# Mutating a minibinder against a PEP-utilising enzyme mobile domain

The target, from an alphaproteobacterial protein containing a PEP-utilising enzyme mobile domain: MVKAKARLIRDPRTEALAPGEILVARNTDPGWIAVFSNASAIVVERGSLLSHSAIVAREMGIPCVVALKGALDWIRDGETIEVDGARGVVTRSDV

The starting 86-residue minibinder: PDADAFSEDERASFRRELSEVARDPRRFVAVLARRLGVEPSEFKRVILEPAPGDRLRQRFPLGDRVIVVIREPDGRVSDLEMRPAQ

Co-folded model of the target and the binder:
């Protein structure tokens, strides 16, 4: 379980993640490698346990929640959130 | 606030209003609080979870109960329940 600031990233070529922040995205692919290096957790709207995001998160040993529809709408950029990969949930305390 | 006290027409109106502000969490919580007769500040957190069918389950703890909202892939609120916290 990780608690850190969320960064909503739509284009990894122009947007960055500070060390320890949580990546929130629609989806990811191998072109996102620079963004992953700073991530403390990954939250994506699409995908499954076989998706690129889930595989990378497992290799890095960080929490991942996939298929969280509406994540980019309900999580605010810069907001502190909690990601519980074992339960598959994201908690916002700044409601 | 007791969701079981609402008529079917009132529950449908409630879900429709929530759906209109579904992409703005602050306004969503304000509508939720107003329709339930509580202050927005009584909602301390929201728990977001994937749900079957590409839906989103949102849980809003409120005292000894939790408000459960189901969102369809297009953002529409399709279900609204109040359950005991547990």

The site has two parts. The binder's first strand pairs with the target strand running from Gly88 to Arg92. Alongside, several binder side chains gather around the target's Trp74, in a short helix with Asp73, and around the nearby loop carrying Leu68 and Lys69.

Every structure and binding outcome here is computed, and none is measured. Each round mutates the incumbent, the best design so far, and is compared with it.

## Round 1: V46E and E49D

In the binder's first strand, Val46 makes a backbone hydrogen bond with target Arg92 and touches Arg92 and Val95, while Glu49 lies against target Val89. Predicted affinity stays about level, and the incumbent stands. Glu46 keeps the backbone bond and forms a salt bridge with Arg92, and Asp49 still meets Val89. Losses elsewhere, including binder Ala22's hydrogen bond to target Trp74, may offset the new bridge.

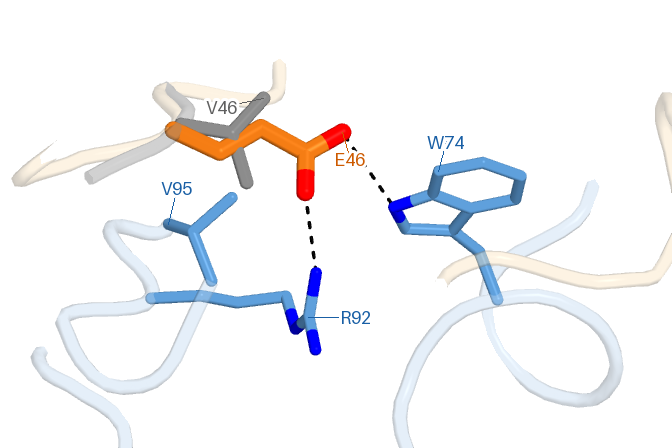
V46E beside target Trp74, Arg92 and Val95, with the old side chain gray, the new one orange and target residues blue. Here and below, any dashes link polar atoms that lie close in one sampled model; the description keeps to bonds found in a majority of the models.

## Round 2: R71W

Arg71, in the binder's third strand, only grazes target Trp74. With tryptophan there, predicted affinity falls sharply. The new ring leans on target Lys69, while binder Asp54 loses that lysine and binder Ala22 and Leu48 lose their contacts with Trp74. The bulky ring probably disturbs the fit around it.

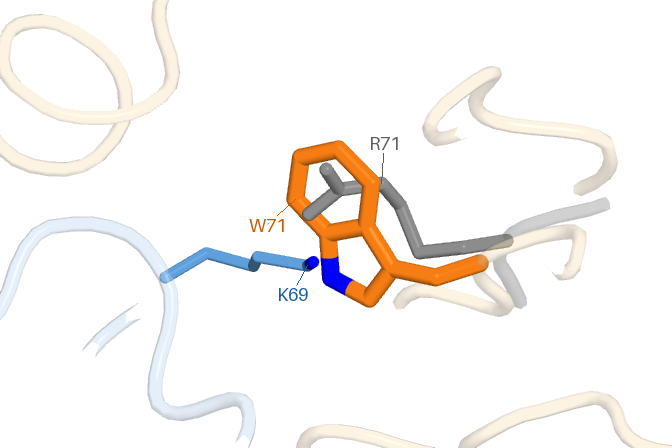
R71W near target Lys69, with the old binder laid onto the new pose.

## Round 3: R71K

The same arginine, at the fringe of target Trp74, becomes lysine. Predicted binding is essentially unchanged, so Arg71 stays. Lysine brushes Trp74 just as lightly, suggesting that another flexible, positive side chain can fill this space.

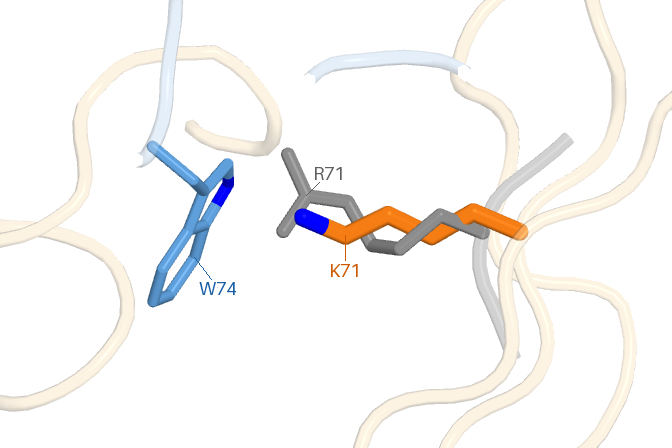
R71K near target Trp74.

## Round 4: D54E

Asp54, in a binder loop, rests against target Lys69. Lengthening it to glutamate makes no real difference to predicted affinity and is not adopted. Glu54 hardly reaches the lysine, so that contact probably contributes little.

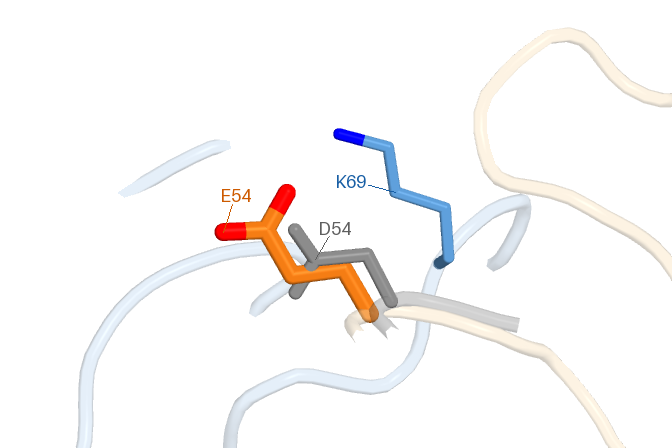
D54E near target Lys69.

## Round 5: R45Y

Binder Arg45 sits just before the first strand, against target Thr91. Tyrosine here is predicted to weaken binding. It still touches Thr91, but binder Leu48 loses contact with target Trp74. A rigid ring may shift the strand, though the local contacts offer no clear explanation.

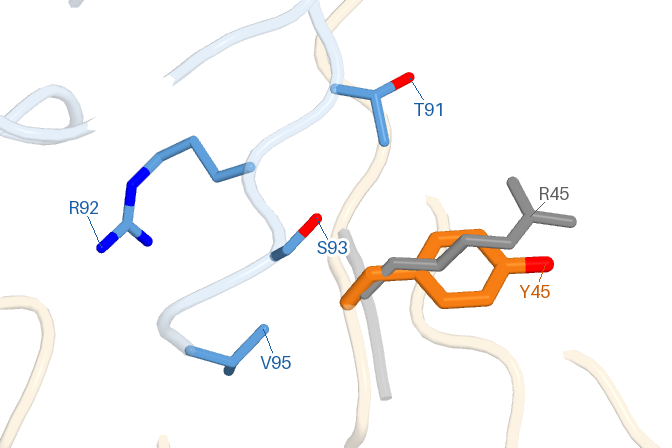
R45Y beside target Thr91, Arg92, Ser93 and Val95.

## Round 6: E49K

This mutation reverses the charge of binder Glu49, which lies on target Val89. Predicted affinity holds steady, and the incumbent remains. Lys49 keeps the contact, which likely depends on the side chain's carbon stem more than its charge.

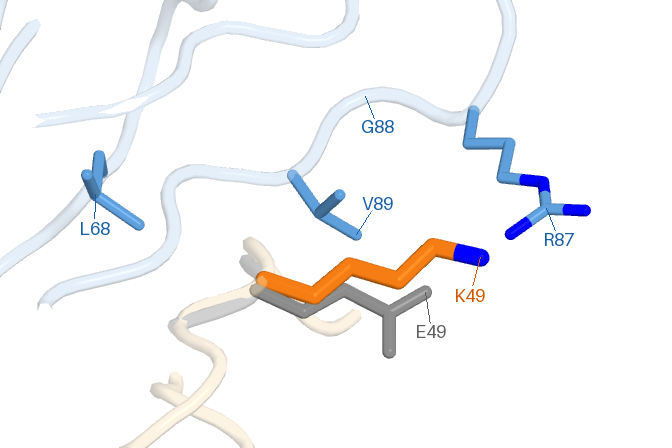
E49K beside target Arg87, Gly88 and Val89.

## Round 7: E49F and P50K

Binder Glu49 touches target Val89, and Pro50 nestles among target Val65, Ala67 and Leu68. The pair is predicted to weaken binding greatly. Phe49 still meets Val89, but Lys50 retains only Ala67, and binder Leu48 loses target Trp74. Removing proline from its nonpolar niche is a plausible cause, though phenylalanine may share the blame.

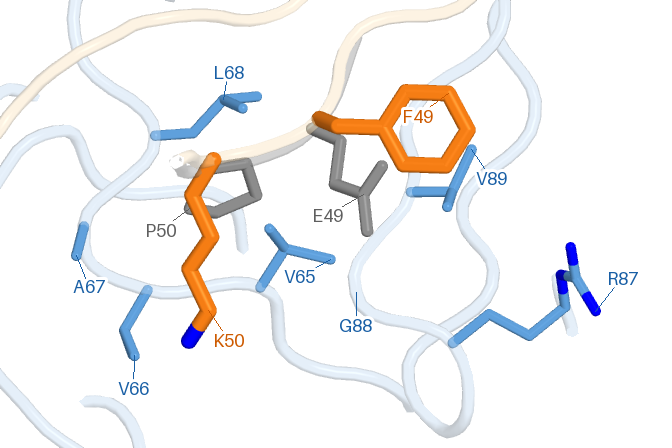
E49F and P50K beside target Val65, Ala67, Leu68 and Val89.

## Round 8: F28L and Q58V

Phe28, in the binder's second helix, and Gln58, in its second strand, both contact target Trp74. Predicted affinity barely moves, and neither mutation is kept. Both replacements still touch Trp74. Binder Leu56 gains contacts with target Lys69 and Trp74, and binder Arg71 forms a salt bridge with target Asp73, but binder Ala22 loses its hydrogen bond. The gains and losses may cancel.

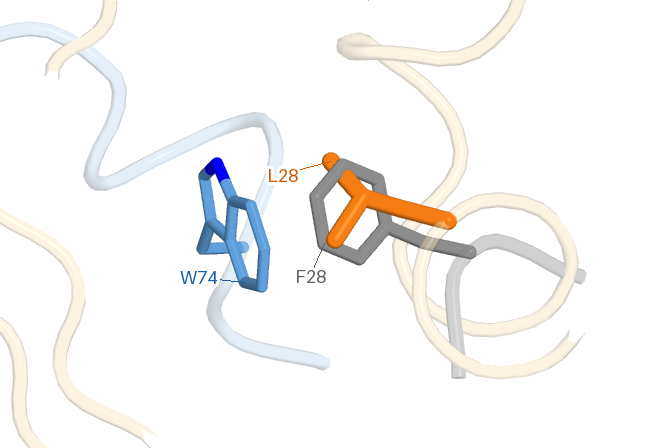
F28L beside target Trp74.

## Round 9: L48N and Q58M

Binder Leu48 contacts target Leu68, Trp74, Val90 and Arg92 and makes a backbone hydrogen bond with Val90, while Gln58 lies against Trp74. Predicted affinity drops steeply. The variant cannot be placed reliably on the target, so its contacts are unknown. Polar asparagine in leucine's hydrophobic pocket is the likelier culprit, although neither mutation is tested alone.

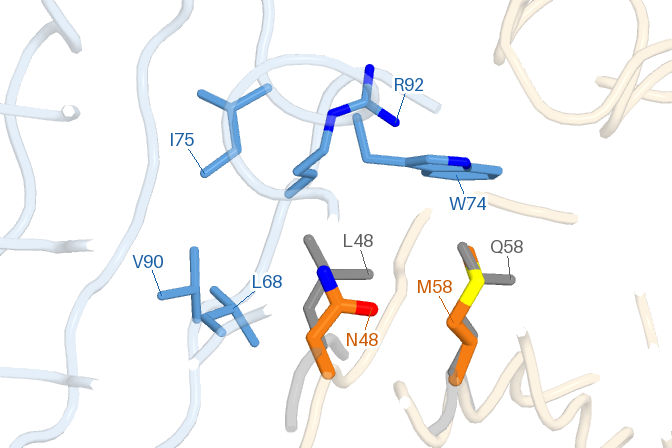
L48N and Q58M laid onto the earlier design's pose, near target Leu68, Trp74 and Val90.

## Round 10: R11K

Arg11, in the binder's first helix, has no lasting contact with the target. The swap leaves predicted binding much as it was and is set aside. Lys11 also stays clear of the target, and the loss of binder Asp54's contact with target Lys69 seems to cost little.

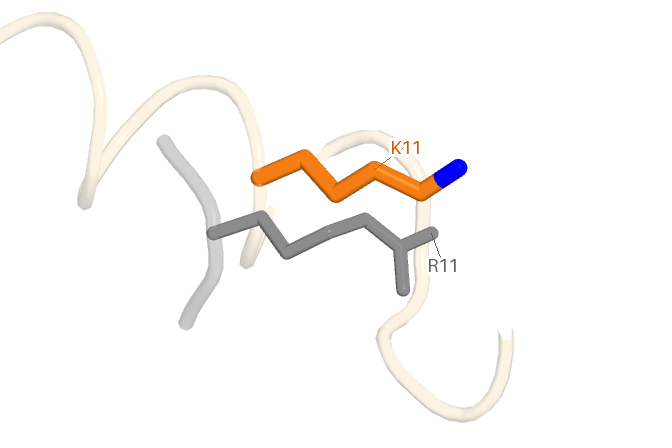
R11K, with no target residue close enough to be drawn.

## Round 11: I47V and R71Y

Binder Ile47 rests on target Val89 along the paired strands, and Arg71 skims target Trp74. Together the mutations are predicted to weaken binding severely, and no trustworthy binding orientation emerges. The earlier tryptophan result casts suspicion on an aromatic ring at 71, but shortening Ile47 could also matter.

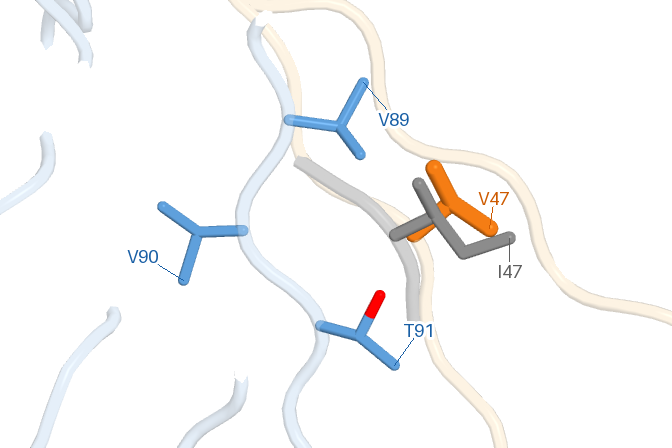
I47V laid onto the earlier design's pose, near target Val89, Val90 and Thr91.

## Round 12: E49Q and D79A

Binder Glu49 meets target Val89, whereas Asp79, in the binder's fourth strand, makes no persistent target contact. Predicted affinity rises, and this variant becomes the incumbent. Gln49 keeps Val89 and adds a hydrogen bond to the backbone of target Arg87, while Ala79 remains off the interface. Glutamine's amide can donate a hydrogen bond where glutamate's carboxylate cannot, which may explain the gain. Both mutations also remove negative charge, however, and their effects are not separated.

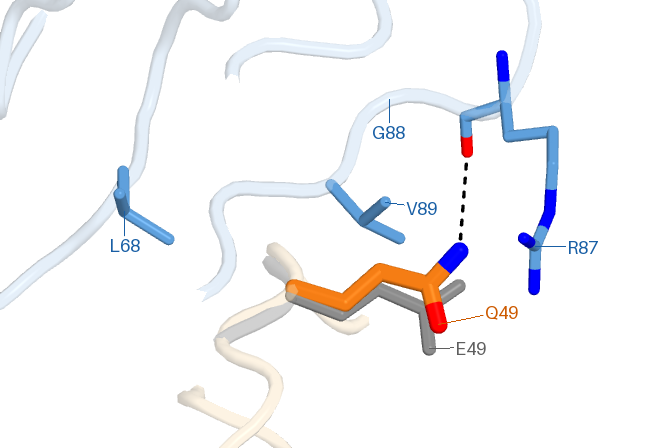
E49Q beside target Arg87, Gly88 and Val89.

## Round 13: R23N and V46E

Binder loop residue Arg23 lies against target Asp73, and Val46 against target Arg92 and Val95. The result is a tie in predicted affinity, leaving the incumbent in place. Asn23 scarcely reaches Asp73, while Glu46 again forms a salt bridge with Arg92 and now touches target Trp74. Binder Arg71 also settles against Trp74, but Ala22, Leu48 and Phe60 lose it. This looks like an even trade of contacts.

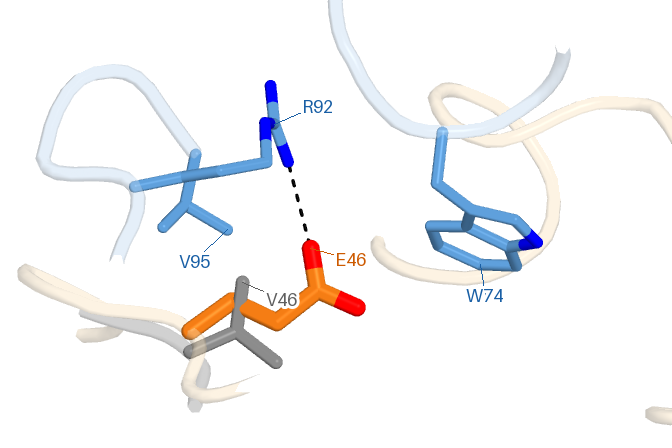
V46E beside target Trp74, Arg92 and Val95.

## Round 14: A22E and P73M

In two binder loops, Ala22 makes a backbone hydrogen bond to target Trp74 and Pro73 has no consistent target contact. Predicted affinity falls. Glu22 preserves the bond and Met73 adds a backbone hydrogen bond to target Lys69, but binder Leu48 slips off Trp74. Losing proline may loosen its loop, or glutamate may be repelled by target Asp73; the contacts do not settle it.

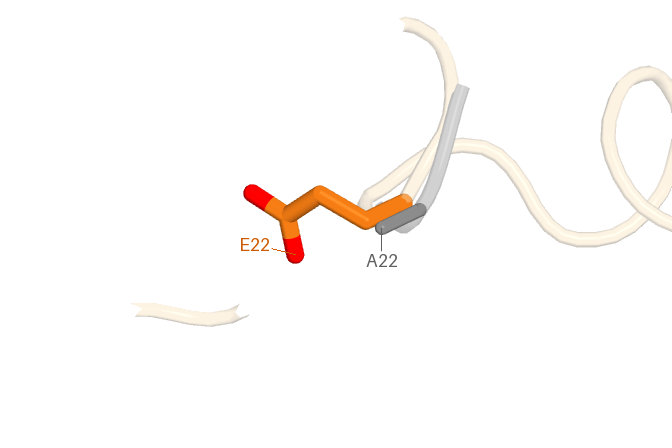
A22E, with no target residue close enough to be drawn.

## Round 15: R45K

Binder Arg45, resting on target Thr91, becomes lysine. No appreciable change in binding is predicted, so arginine stays. Lys45 keeps the contact, and its fit where tyrosine fared worse suggests a preference for a flexible or positive side chain.

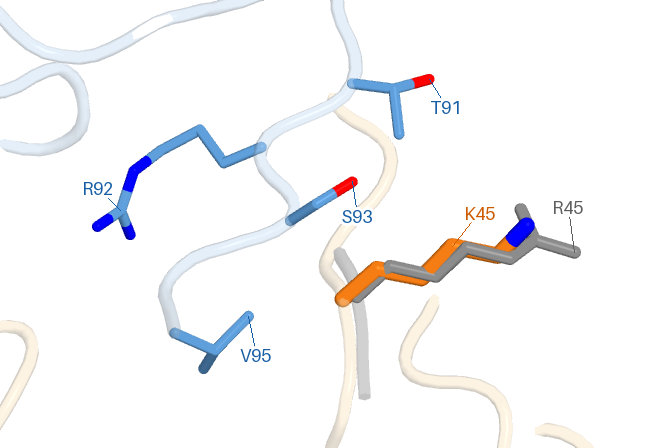
R45K beside target Thr91, Arg92, Ser93 and Val95.

## Round 16: Q58L

Binder Gln58 holds a polar side chain against target Trp74. Leucine is predicted to strengthen binding, and it joins Gln49 and Ala79 in the new incumbent. Leu58 keeps the Trp74 contact, and binder Arg71 gains a salt bridge with target Asp73. Leucine probably suits the nonpolar indole face better. Valine brought no net gain in round 8 despite the same bridge, perhaps because it is shorter or because F28L offset it.

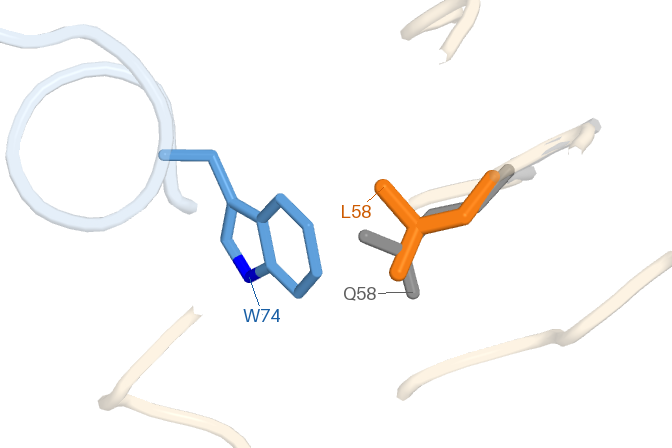
Q58L beside target Trp74.

## Round 17: F28H and R71L

Binder Phe28 presses on target Trp74, and Arg71 now pairs with target Asp73. These mutations lower predicted affinity. His28 and Leu71 both touch Trp74, as does binder Leu56, but the salt bridge and binder Ala22's hydrogen bond disappear. Either those losses or the more polar ring at 28 could be responsible.

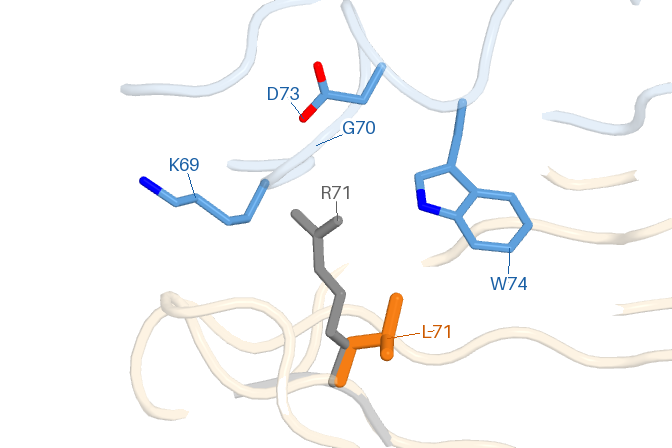
R71L beside target Lys69, Gly70, Asp73 and Trp74.

## Round 18: D9A and D54G

Asp9, in the binder's first helix, is off the interface, and binder Asp54 now only brushes target Lys69. Predicted affinity is about the same, and the incumbent is retained. Ala9 makes no stable contact and Gly54 remains marginal, so neither acid appears important.

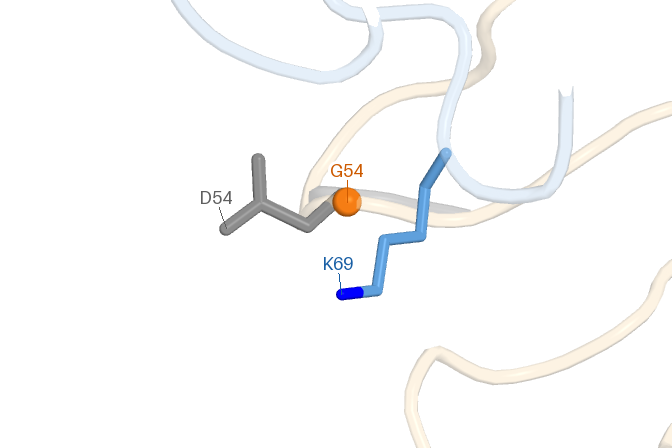
D54G near target Lys69.

## The final design

The best design comes from round 16, carries E49Q, Q58L and D79A, and is predicted to bind more strongly than the start: PDADAFSEDERASFRRELSEVARDPRRFVAVLARRLGVEPSEFKRVILQPAPGDRLRLRFPLGDRVIVVIREPDGRVSALEMRPAQ

Its interface is modelled with confidence.

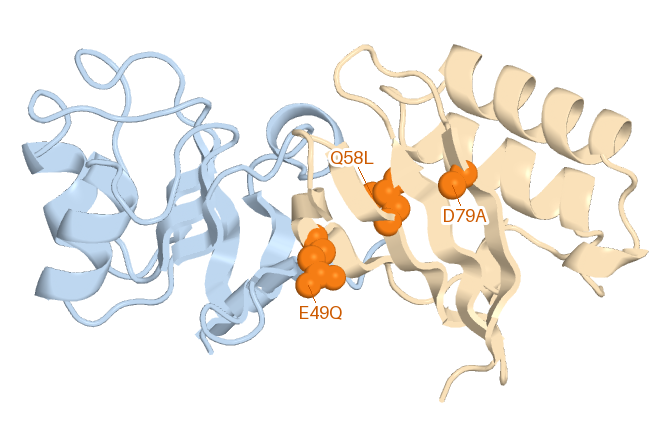
The final complex, with the target pale blue, the binder pale orange and the side chains that differ from the start as orange spheres.

## What this target wants

The predictions favor a binder strand paired with the target's, through backbone hydrogen bonds from binder position 46 to Arg92 and from 48 to Val90. On that strand they favor keeping Ile47 against target Val89, Leu48 against Leu68 and Trp74, and Pro50 against Val65, Ala67 and Leu68. Position 49 is more tolerant, with the best designs carrying a glutamine that reaches the backbone of target Arg87.

Around target Trp74, they favor a nonpolar enclosure of binder Pro25, Phe28, Leu58 and Phe60, with Leu58 the only single mutation to raise predicted affinity. At the rim, binder Arg23 and Arg71 pair with target Asp73, and arginine or lysine suits position 45. Binder positions 9, 11 and 54 appear forgiving.

The predictions disfavor aromatic rings at binder positions 45 and 71. A polar residue at 48 and lysine at 50 also look risky, though each is seen only alongside another mutation. An added salt bridge or hydrogen bond brings no reliable predicted gain when contacts around target Trp74 are lost in exchange.